Antibody Fv changes against a Sphingobacterium TonB C-terminal domain-containing protein

The target is a TonB C-terminal domain-containing protein from Sphingobacterium.

Target sequence: MKWWLFAFLLSVTCGMLFAQASRDSLIVYDVDTHAQFKGGITGWNLFVRDNLDIRDLVNSMDSTAYVDYGLKQTAIIEFTVCEDGVVCDIEIVNKDKISPEFAEEALRVMNRSPKWTPALKNGKAVRTRFKQSIVAVL

Starting Fv, numbered sequentially along each chain: VH: QVQLQQWGAGLLKPSETLSLTCAVYGGSLSGYLWSWIRQPPGKGLEWIGEIFGRSRTYYNPSLKSRVTMSVDTSKNQFSLKVSSVTAADTAVYFCARLSHRRPDEHVWGKGTTVTVSS VL: QSVLTQPPSASGTPGQRVSISCSGSSSNIGSNDVWWYQQLPGTAPKLLIFYNDNRPSGVPDRFSGSKSGTSASLAISGLRSEDEADYYCAALDGGSKGHVFGTGTKVTVL

Backbone model:
């Protein structure tokens, strides 16, 4: 029922999954300590569950959306965890594979992200790039 | 620096519809959540609602039945409507960007005084 | 919870420390960071504290914030006459998926 959402366990275990384009000189790829959401993957899953509004999303979609995009939609989101733990530079990289309504909702949820614990290199906070998925089963 | 300019009719009769507009200067509406907050005379702040993008709206449950927010992307503006007003809707109304992320992303309009006559 | 609870008033003499409590629930303060606003008469609120205990540039260090469990606190040390204002806590609320404000505290400098 309320567990249709998956946040994948990619933010910690695959801290080498990086790299986004125009700001590469500011992104650190080889870190000593990876950025973490408070409570790890469990905390992330609760955050997505508590913020993603499936009911409103279903009500906002037109009747052709499930034909065009299917009953299961996956938003692939890339973002930066900045030195201050703030999530920034949020992008949905597969907009063409999901409904516009779900794309807006996924971005809205990401804009609500609390502060992360930033990555460390040589004892100093550094910027890192992440890729996460948000899944809606309609 | 982002700045907000707000306007709308300041004097209403009971049962009319309150309509306020907020224009965003020095930045884009896109990618941010935008809010309306009101403050009755001598009372505290009450969050009315917020909008993200064109269609993601969330309203204070106590006001939800009477409130509509919308965006005009071509004018970089967002708007509030409150239907069926009464004297209880008399307040200063603020538009704002209420970012919980960074202090420089917080910005408030100067407020619009709305009086609903008896 | 549709509102965060604050004492309606607090007062002190110049130089004293004044503390303002803010009580919420697990769906707001318990899960989300707390912001504080200062509102001078006739003006829009001004951000005073973000992320529970951080000060924006330009806010004096005599303002400090803290959070524990479902409650938060704002402290004003070295109270000055210009600190006479209304103060509001705020947080995101998971139930409404929006913002919730405190009831407000009027600080009076005696």
């Amino acid at each position: 029922m309320k567990w249709w959402l998956f946040a994948f366990l990619l933010s910690v275990t695959c801290g080498m999954l990086f790299a986004q384009a125009s700001r590469d000189s500011l992104i650190v790829y080889d870190v000593d300590t990876h950025a973490q959401f408070k409570g790890g993957i469990t905390g992330w899953n609760l955050f997505v569950r508590d913020n993603l509004d499936i009911r409103d999303l279903v009500n906002s979609m037109d009747s052709t959306a499930y034909v065009d995009y299917g009953l299961k939609q996956t938003a692939i989101i890339e973002f930066t965890v900045c030195e201050d733990g703030v999530v920034c530079d949020i992008e949905i990289v597969n907009k063409d594979k999901i409904s516009p309504e779900f794309a807006e909702e996924a971005l809205r949820v990401m804009n609500r992200s609390p502060k992360w614990t930033p990555a460390l290199k040589n004892g100093k906070a550094v910027r890192t790039r992440f890729k996460q998925s948000i899944v809606a089963v309609l | 620096q982002v700045q907000l300019q707000q306007w709308g009719a300041g004097l209403l009769k009971p049962s009319e519809t309150l309509s306020l507009t907020c224009a965003v200067y020095g930045g884009s509406l896109s990618g941010y959540l935008w809010s309306w907050i009101r403050q009755p005379p001598g009372k505290g702040l009450e969050w009315i609602g917020e909008i993200f993008g064109r269609s993601r709206t969330y309203y204070n449950p106590s006001l939800k039945s009477r409130v509509t927010m919308s965006v005009d992307t071509s004018k970089n503006q967002f708007s509030l409507k409150v239907s069926s007003v009464t004297a209880a809707d008399t307040a200063v109304y603020f538009c704002a960007r209420l970012s919980h992320r960074r202090p420089d992303e917080h910005v408030w309009g100067k407020g619009t005084t709305v009086t609903v006559s008896s | 919870q549709s509102v965060l609870t604050q004492p309606p008033s607090a007062s002190g003499t110049p130089g004293q420390r004044v503390s303002i409590s803010c009580s919420g629930s697990s769906s707001n303060i318990g899960s989300n960071d707390v912001w504080w606003y200062q509102q001078l008469p006739g003006t829009a609120p001004k951000l005073l504290i973000f992320y529970n205990d951080n000060r924006p540039s330009g806010v004096p260090d005599r303002f400090s914030g803290s959070k524990s469990g479902t409650s938060a606190s704002l402290a004003i040390s070295g109270l000055r006459s210009e600190d006479e204002a209304d103060y509001y806590c705020a947080a995101l609320d998971g139930g409404s998926k929006g913002h919730v404000f405190g009831t407000g505290t009027k600080v009076t400098v005696l």

All structures and binding changes here come from a model's assessment of each variant's interface, not from measurement.

1. VH Glu50 forms a salt bridge with target Arg112, which VL Leu92 rests against and VL Gly98 grazes. What do VH E50A, VL L92I and VL G98P do to complex formation? Prediction: It is disfavoured relative to the starting design. The binder adopts a different pose, with VL Ile92 and Pro98 against target Leu71 and VH Ala50 lacking a steady partner. Losing the charge that pairs with Arg112 may contribute.

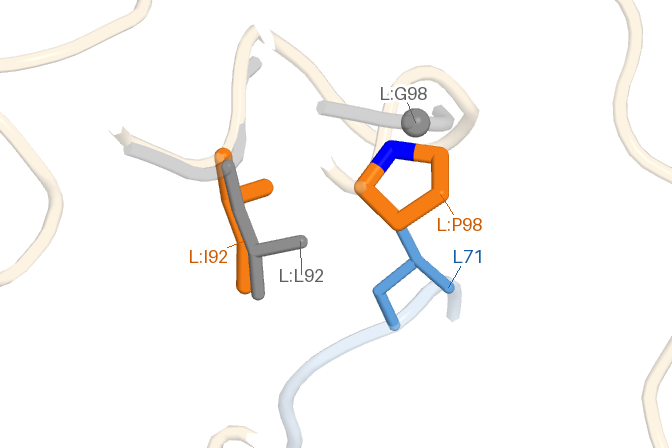
VL L92I and G98P near target Leu71, with the old binder overlaid on the candidate's pose, old side chains gray, new ones orange and target residues blue. The close-ups each come from a single predicted structure, whose polar contacts are dashed; some don't hold up in repeat predictions, and the text doesn't count them.

2. VH Arg54 and Ser55 both hydrogen-bond to target Glu104. Do VH R54H and S55D give better affinity than the running best has? Prediction: No, far poorer affinity. The model cannot place this candidate reliably. An aspartate beside Glu104 would plausibly be repelled, though the histidine may also matter.

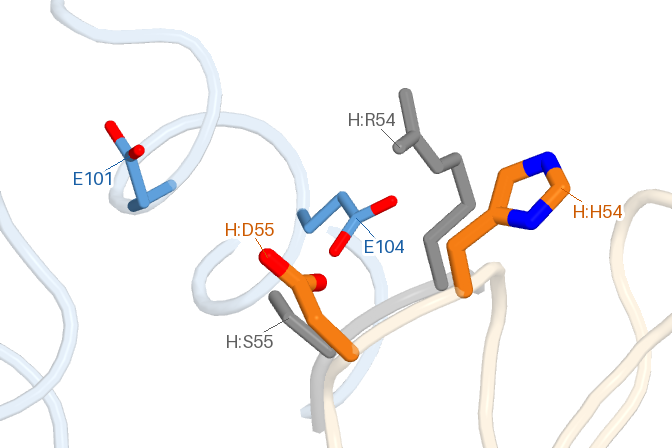
VH R54H and S55D, overlaid on the earlier pose, near target Glu101 and Glu104.

3. VH Gly53 grazes target Glu104, while VL Tyr51 lies against target Val86 and Lys115. Do VH G53E and VL Y51M improve binding? Prediction: No, a large regression. No dependable pose emerges. The new acid may repel Glu104, and methionine may be a poor substitute for a flat ring.

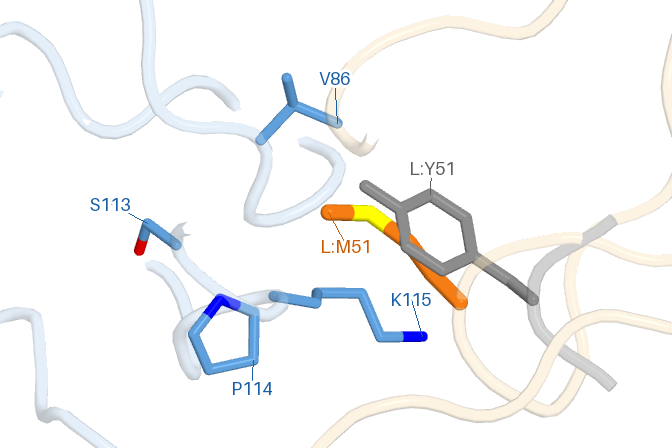
VL Y51M beside target Val86, Ser113, Pro114 and Lys115.

4. VH Leu33 touches target Arg108 and Arg112, and the VH Arg54 backbone bonds to target Glu104. VH Tyr58 contacts target Asp53, Glu105 and Arg108, and VH Arg101 meets target Val86 and Val87. Where does a candidate with VH L33Y, R54K, Y58K and R101N land relative to the running best? Prediction: Above it, and all four changes carry forward. VH Tyr33 keeps leucine's contacts, adds target Asn111 and hydrogen-bonds to the Arg108 backbone. VH Asn101 bonds to the backbone of target Met110 and Ser113. VH Lys54 keeps its backbone bond, and VH Lys58 forms a salt bridge with target Asp53 despite lying near Arg108. Together, these gains apparently outweigh losing the VH Ser55 backbone bond and the VH Arg102 salt bridge to target Asp84.

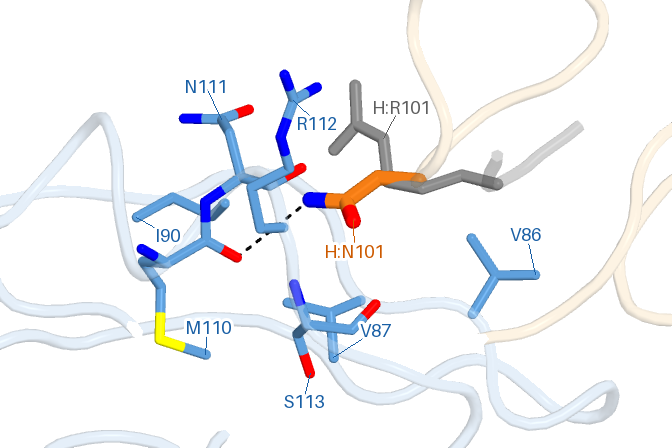
VH R101N among target Val86, Val87, Met110, Asn111 and Ser113.

5. VH Phe52 lies on target Leu107, Arg108 and Asn111, and VH Ser55 bonds to target Glu104. VL Tyr51 engages target Ser113 through Lys115, and VL Leu92 touches target Arg112. How does binding shift, if at all, with VH F52Y and S55G plus VL Y51N and L92F? Prediction: It shifts sharply downward. The binder's placement becomes uncertain. Removing both serine's hydroxyl and the VL tyrosine ring may weaken separate parts of the interface.

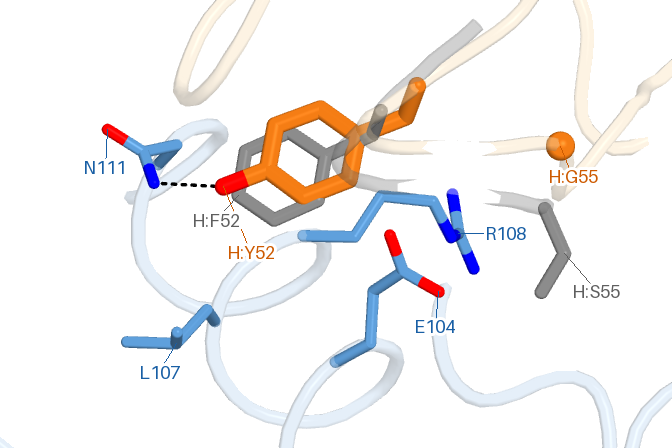
VH F52Y and S55G beside target Glu104, Leu107, Arg108 and Asn111.

6. VH Phe52 sits on the target helix around Arg108. VL Asp33 brushes target Pro114 and Lys115, and VL His99 brushes target Arg112. Does VH F52Y with VL D33R and H99W raise, lower or preserve binding? Prediction: It lowers it greatly, leaving no trustworthy pose. Both candidates with F52Y fare badly, so the hydroxyl may fit poorly, but an arginine near Lys115 could also be at fault.

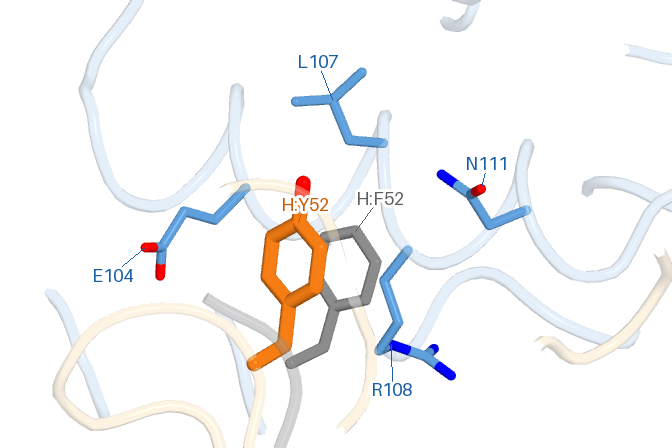
VH F52Y, overlaid on the earlier pose, near target Glu104, Leu107, Arg108 and Asn111.

7. VH Gly31 and VL His99 lightly touch target Asn111 and Arg112, respectively. VL Tyr51 bonds to the target's Ser113 backbone and rests on its Pro114 and Lys115. How do VH G31H, VL Y51H and VL H99Y affect complex formation? Prediction: It is about unaffected, so the running best stays. VL His51 contacts target Val86, Pro114 and Lys115, suggesting that another ring can serve here. VH His31 only skims target Leu107, and VL Tyr99 makes no lasting contact.

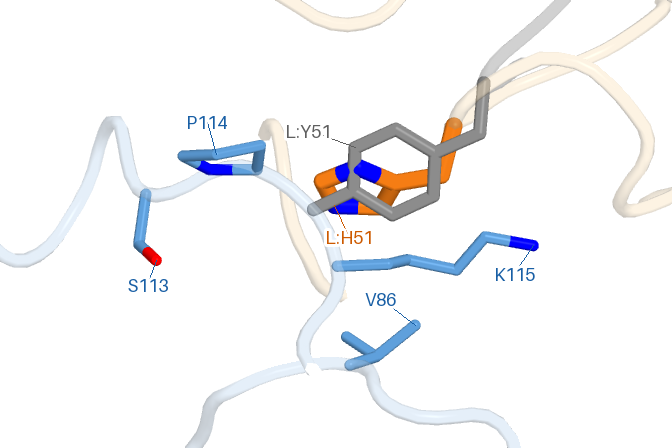
VL Y51H beside target Val86, Ser113, Pro114 and Lys115.

8. VH Tyr33 contacts target Arg108, Asn111 and Arg112, and VH Arg56 forms salt bridges with target Asp56 and Glu105. VL Tyr51 covers target Pro114 and Lys115, and VL Leu92 meets Arg112. Do VH Y33W and R56Y with VL Y51T and L92I give better affinity than the running best has? Prediction: No, much poorer affinity. The model finds no convincing arrangement. Removing arginine's charge from an acidic patch is one likely cost among several.

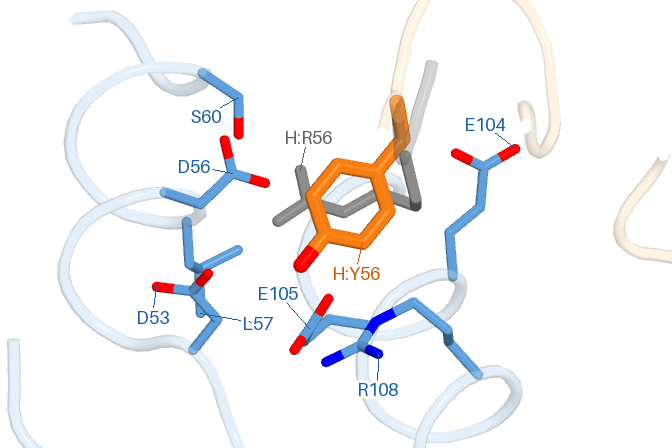
VH R56Y, overlaid on the earlier pose, near target Asp56, Ser60, Glu104 and Glu105.

9. VH Tyr33 and Phe52 both press against target Arg108 and Asn111. VH Gly31 grazes Asn111, and VH Leu98 has no consistent target contact. Are VH G31L, Y33R, F52I and L98S an improvement in binding? Prediction: No, a severe regression. The pose is unresolved. Two rings are removed and a positive charge is introduced near the target's arginines, either of which could disrupt the fit.

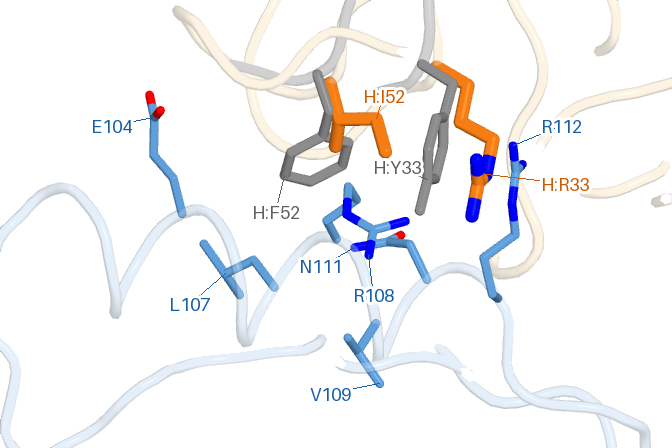
VH Y33R and F52I, overlaid on the earlier pose, near target Leu107, Arg108, Asn111 and Arg112.

10. VH Gly31 and Gly53 skim target Asn111 and Glu104, respectively, while VH Lys58 pairs with target Asp53. Where do VH G31S, G53K and K58H land relative to the running best? Prediction: Far below it, without a reliable pose. Mostly neutral histidine would weaken the salt bridge, although the starting design manages without one there. Both an acid and a base at VH 53 accompany steep losses, hinting that glycine's size or flexibility matters.

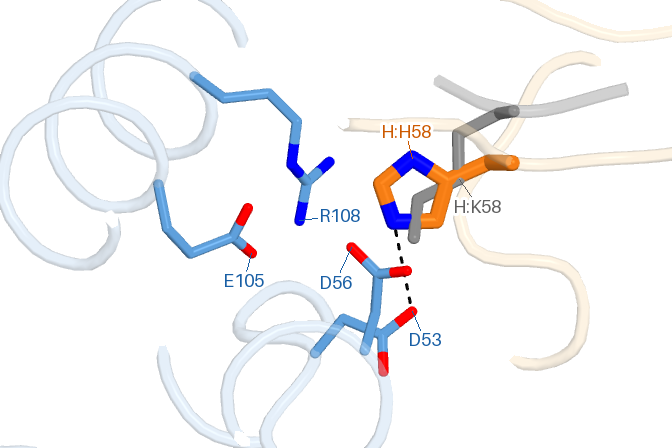
VH K58H beside target Asp53, Asp56, Glu105 and Arg108.

11. The VH Lys54 backbone bonds to target Glu104, and VL Tyr51 engages target Ser113 through Lys115. Which way, if any, does binding shift with VH K54N and VL Y51G? Prediction: It shifts downward. VH Asn54 retains the backbone bond, but VL Gly51 only just reaches Lys115. The missing ring is the likelier cause, though the lost lysine charge may contribute.

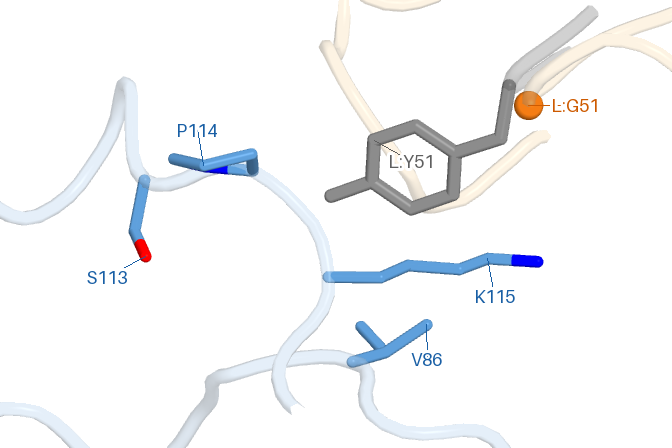
VL Y51G beside target Val86, Ser113, Pro114 and Lys115.

12. VH His100 grazes target Arg112, while VL Lys97 bonds to the target's Asp50 backbone and touches its Asp53. Do VH H100Y and VL K97Q raise, lower or preserve binding? Prediction: They raise it, and both join the running best. VH Tyr100 lies against Arg112, which also gains hydrogen bonds with the VL Gln97 backbone and VH Tyr33. Enclosing this arginine more fully probably outweighs the lysine's lost contacts.

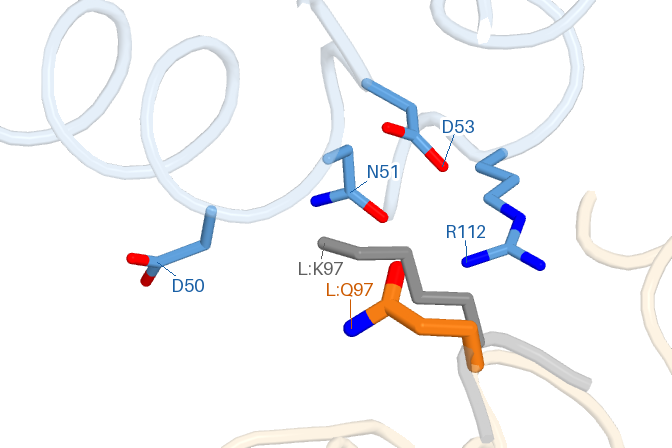
VL K97Q beside target Asp50, Asn51, Asp53 and Arg112.

13. VH Tyr33 hydrogen-bonds to target Arg108 and Arg112, VH Arg56 pairs with target Asp56 and Glu105, and VH Asn101 bonds to the backbone of target Met110 and Asn111. What happens to complex formation with VH Y33F, R56Y and N101S? Prediction: It is disfavoured. VH Phe33 keeps the packing without the hydrogen bonds, VH Tyr56 touches only Arg108, and VH Ser101 merely brushes target Val86 and Ser113. Packing alone seems unable to replace these polar interactions.

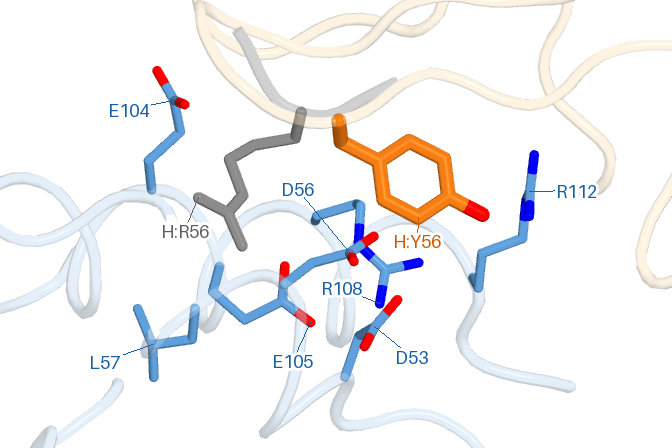
VH R56Y beside target Asp56, Glu104, Glu105 and Arg108.

14. VH Gly31 skims target Asn111, VL Asn54 hydrogen-bonds to target Lys115, and VL Leu92 rests on target Arg112. Do VH G31N, VL N54M and VL L92K give better affinity than the running best has? Prediction: Yes, better affinity, and all three are kept. VL Met54 lies against target Asp84 and Lys115, so its longer reach may help, while VH Asn31 makes only glancing contacts. VL Lys92 sits against Arg112 despite their like charges, and VH Tyr33 loses its bond to that arginine. The contacts do not fully explain the gain.

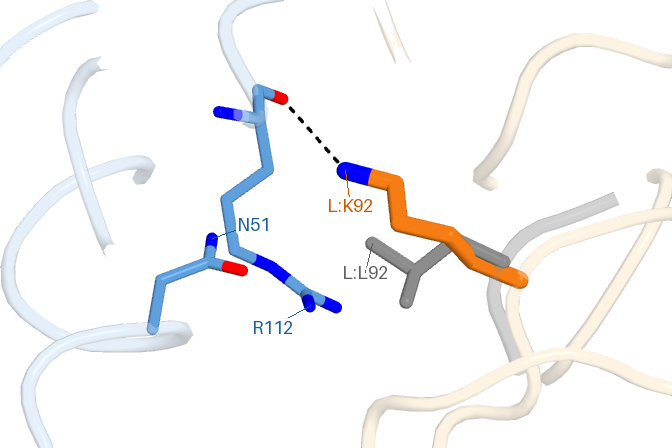
VL L92K beside target Asn51 and Arg112.

15. VH Tyr33 bonds to the backbone of target Arg108, VH Arg56 bridges target Asp56 and Glu105, and the VL Gln97 backbone bonds to target Arg112. Do VH Y33H, VH R56M and VL Q97W represent an improvement in binding? Prediction: No, a large regression, so the running best stands. The model settles on no credible pose. Methionine has much of arginine's length but none of its charge, making lost salt bridges a plausible contributor.

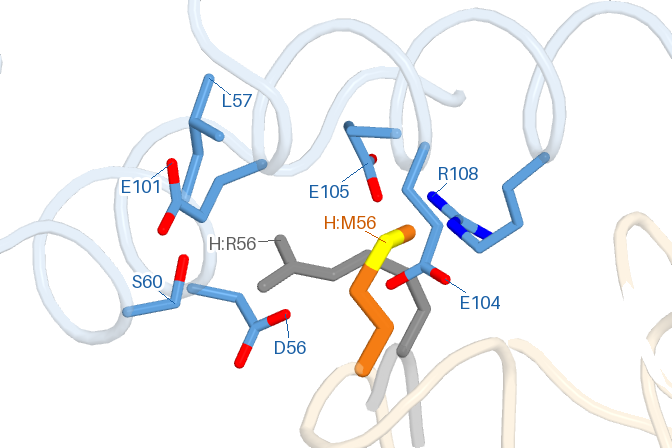
VH R56M, overlaid on the earlier pose, near target Asp56, Ser60, Glu104 and Glu105.

The best design overall is candidate 14, predicted to bind far better than the start. It carries VH G31N, L33Y, R54K, Y58K, H100Y and R101N, with VL N54M, L92K and K97Q.

Final sequence: VH: QVQLQQWGAGLLKPSETLSLTCAVYGGSLSNYYWSWIRQPPGKGLEWIGEIFGKSRTKYNPSLKSRVTMSVDTSKNQFSLKVSSVTAADTAVYFCARLSYNRPDEHVWGKGTTVTVSS VL: QSVLTQPPSASGTPGQRVSISCSGSSSNIGSNDVWWYQQLPGTAPKLLIFYNDMRPSGVPDRFSGSKSGTSASLAISGLRSEDEADYYCAAKDGGSQGHVFGTGTKVTVL

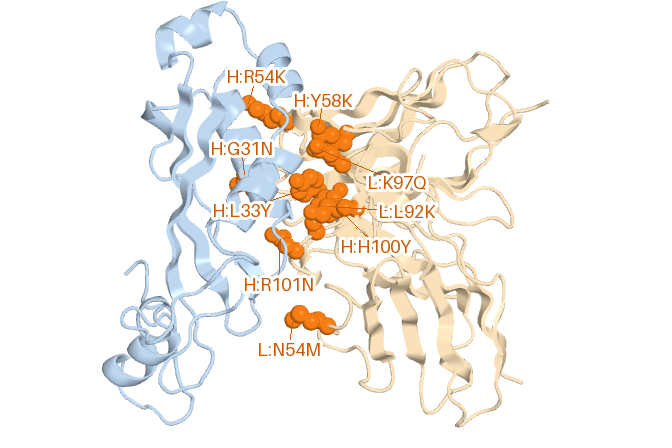
The final complex, with the target pale blue, the binder pale orange and side chains that differ from the start as orange spheres.

What does this target want from a binder? The predictions favour aromatic packing and hydrogen bonds along the target helix from Glu104 to Arg112, supplied by VH Tyr33, Phe52 and Tyr100, with the small polar VH Ser55 and Asn101 alongside. They also favour complementary charges: VH Glu50 for target Arg112, VH Arg56 for target Asp56 and Glu105, and VH Lys58 for target Asp53. The target loop around Lys115 appears to suit a ring at VL 51, either tyrosine or histidine, with VL Met54 nearby.

Changes to avoid, on these predictions, include removing the charge at VH 50 or 56, replacing VH Tyr33, Phe52, Gly53 or Ser55, and losing the ring at VL 51. Every candidate combines several changes, so each preference at a single position remains an inference.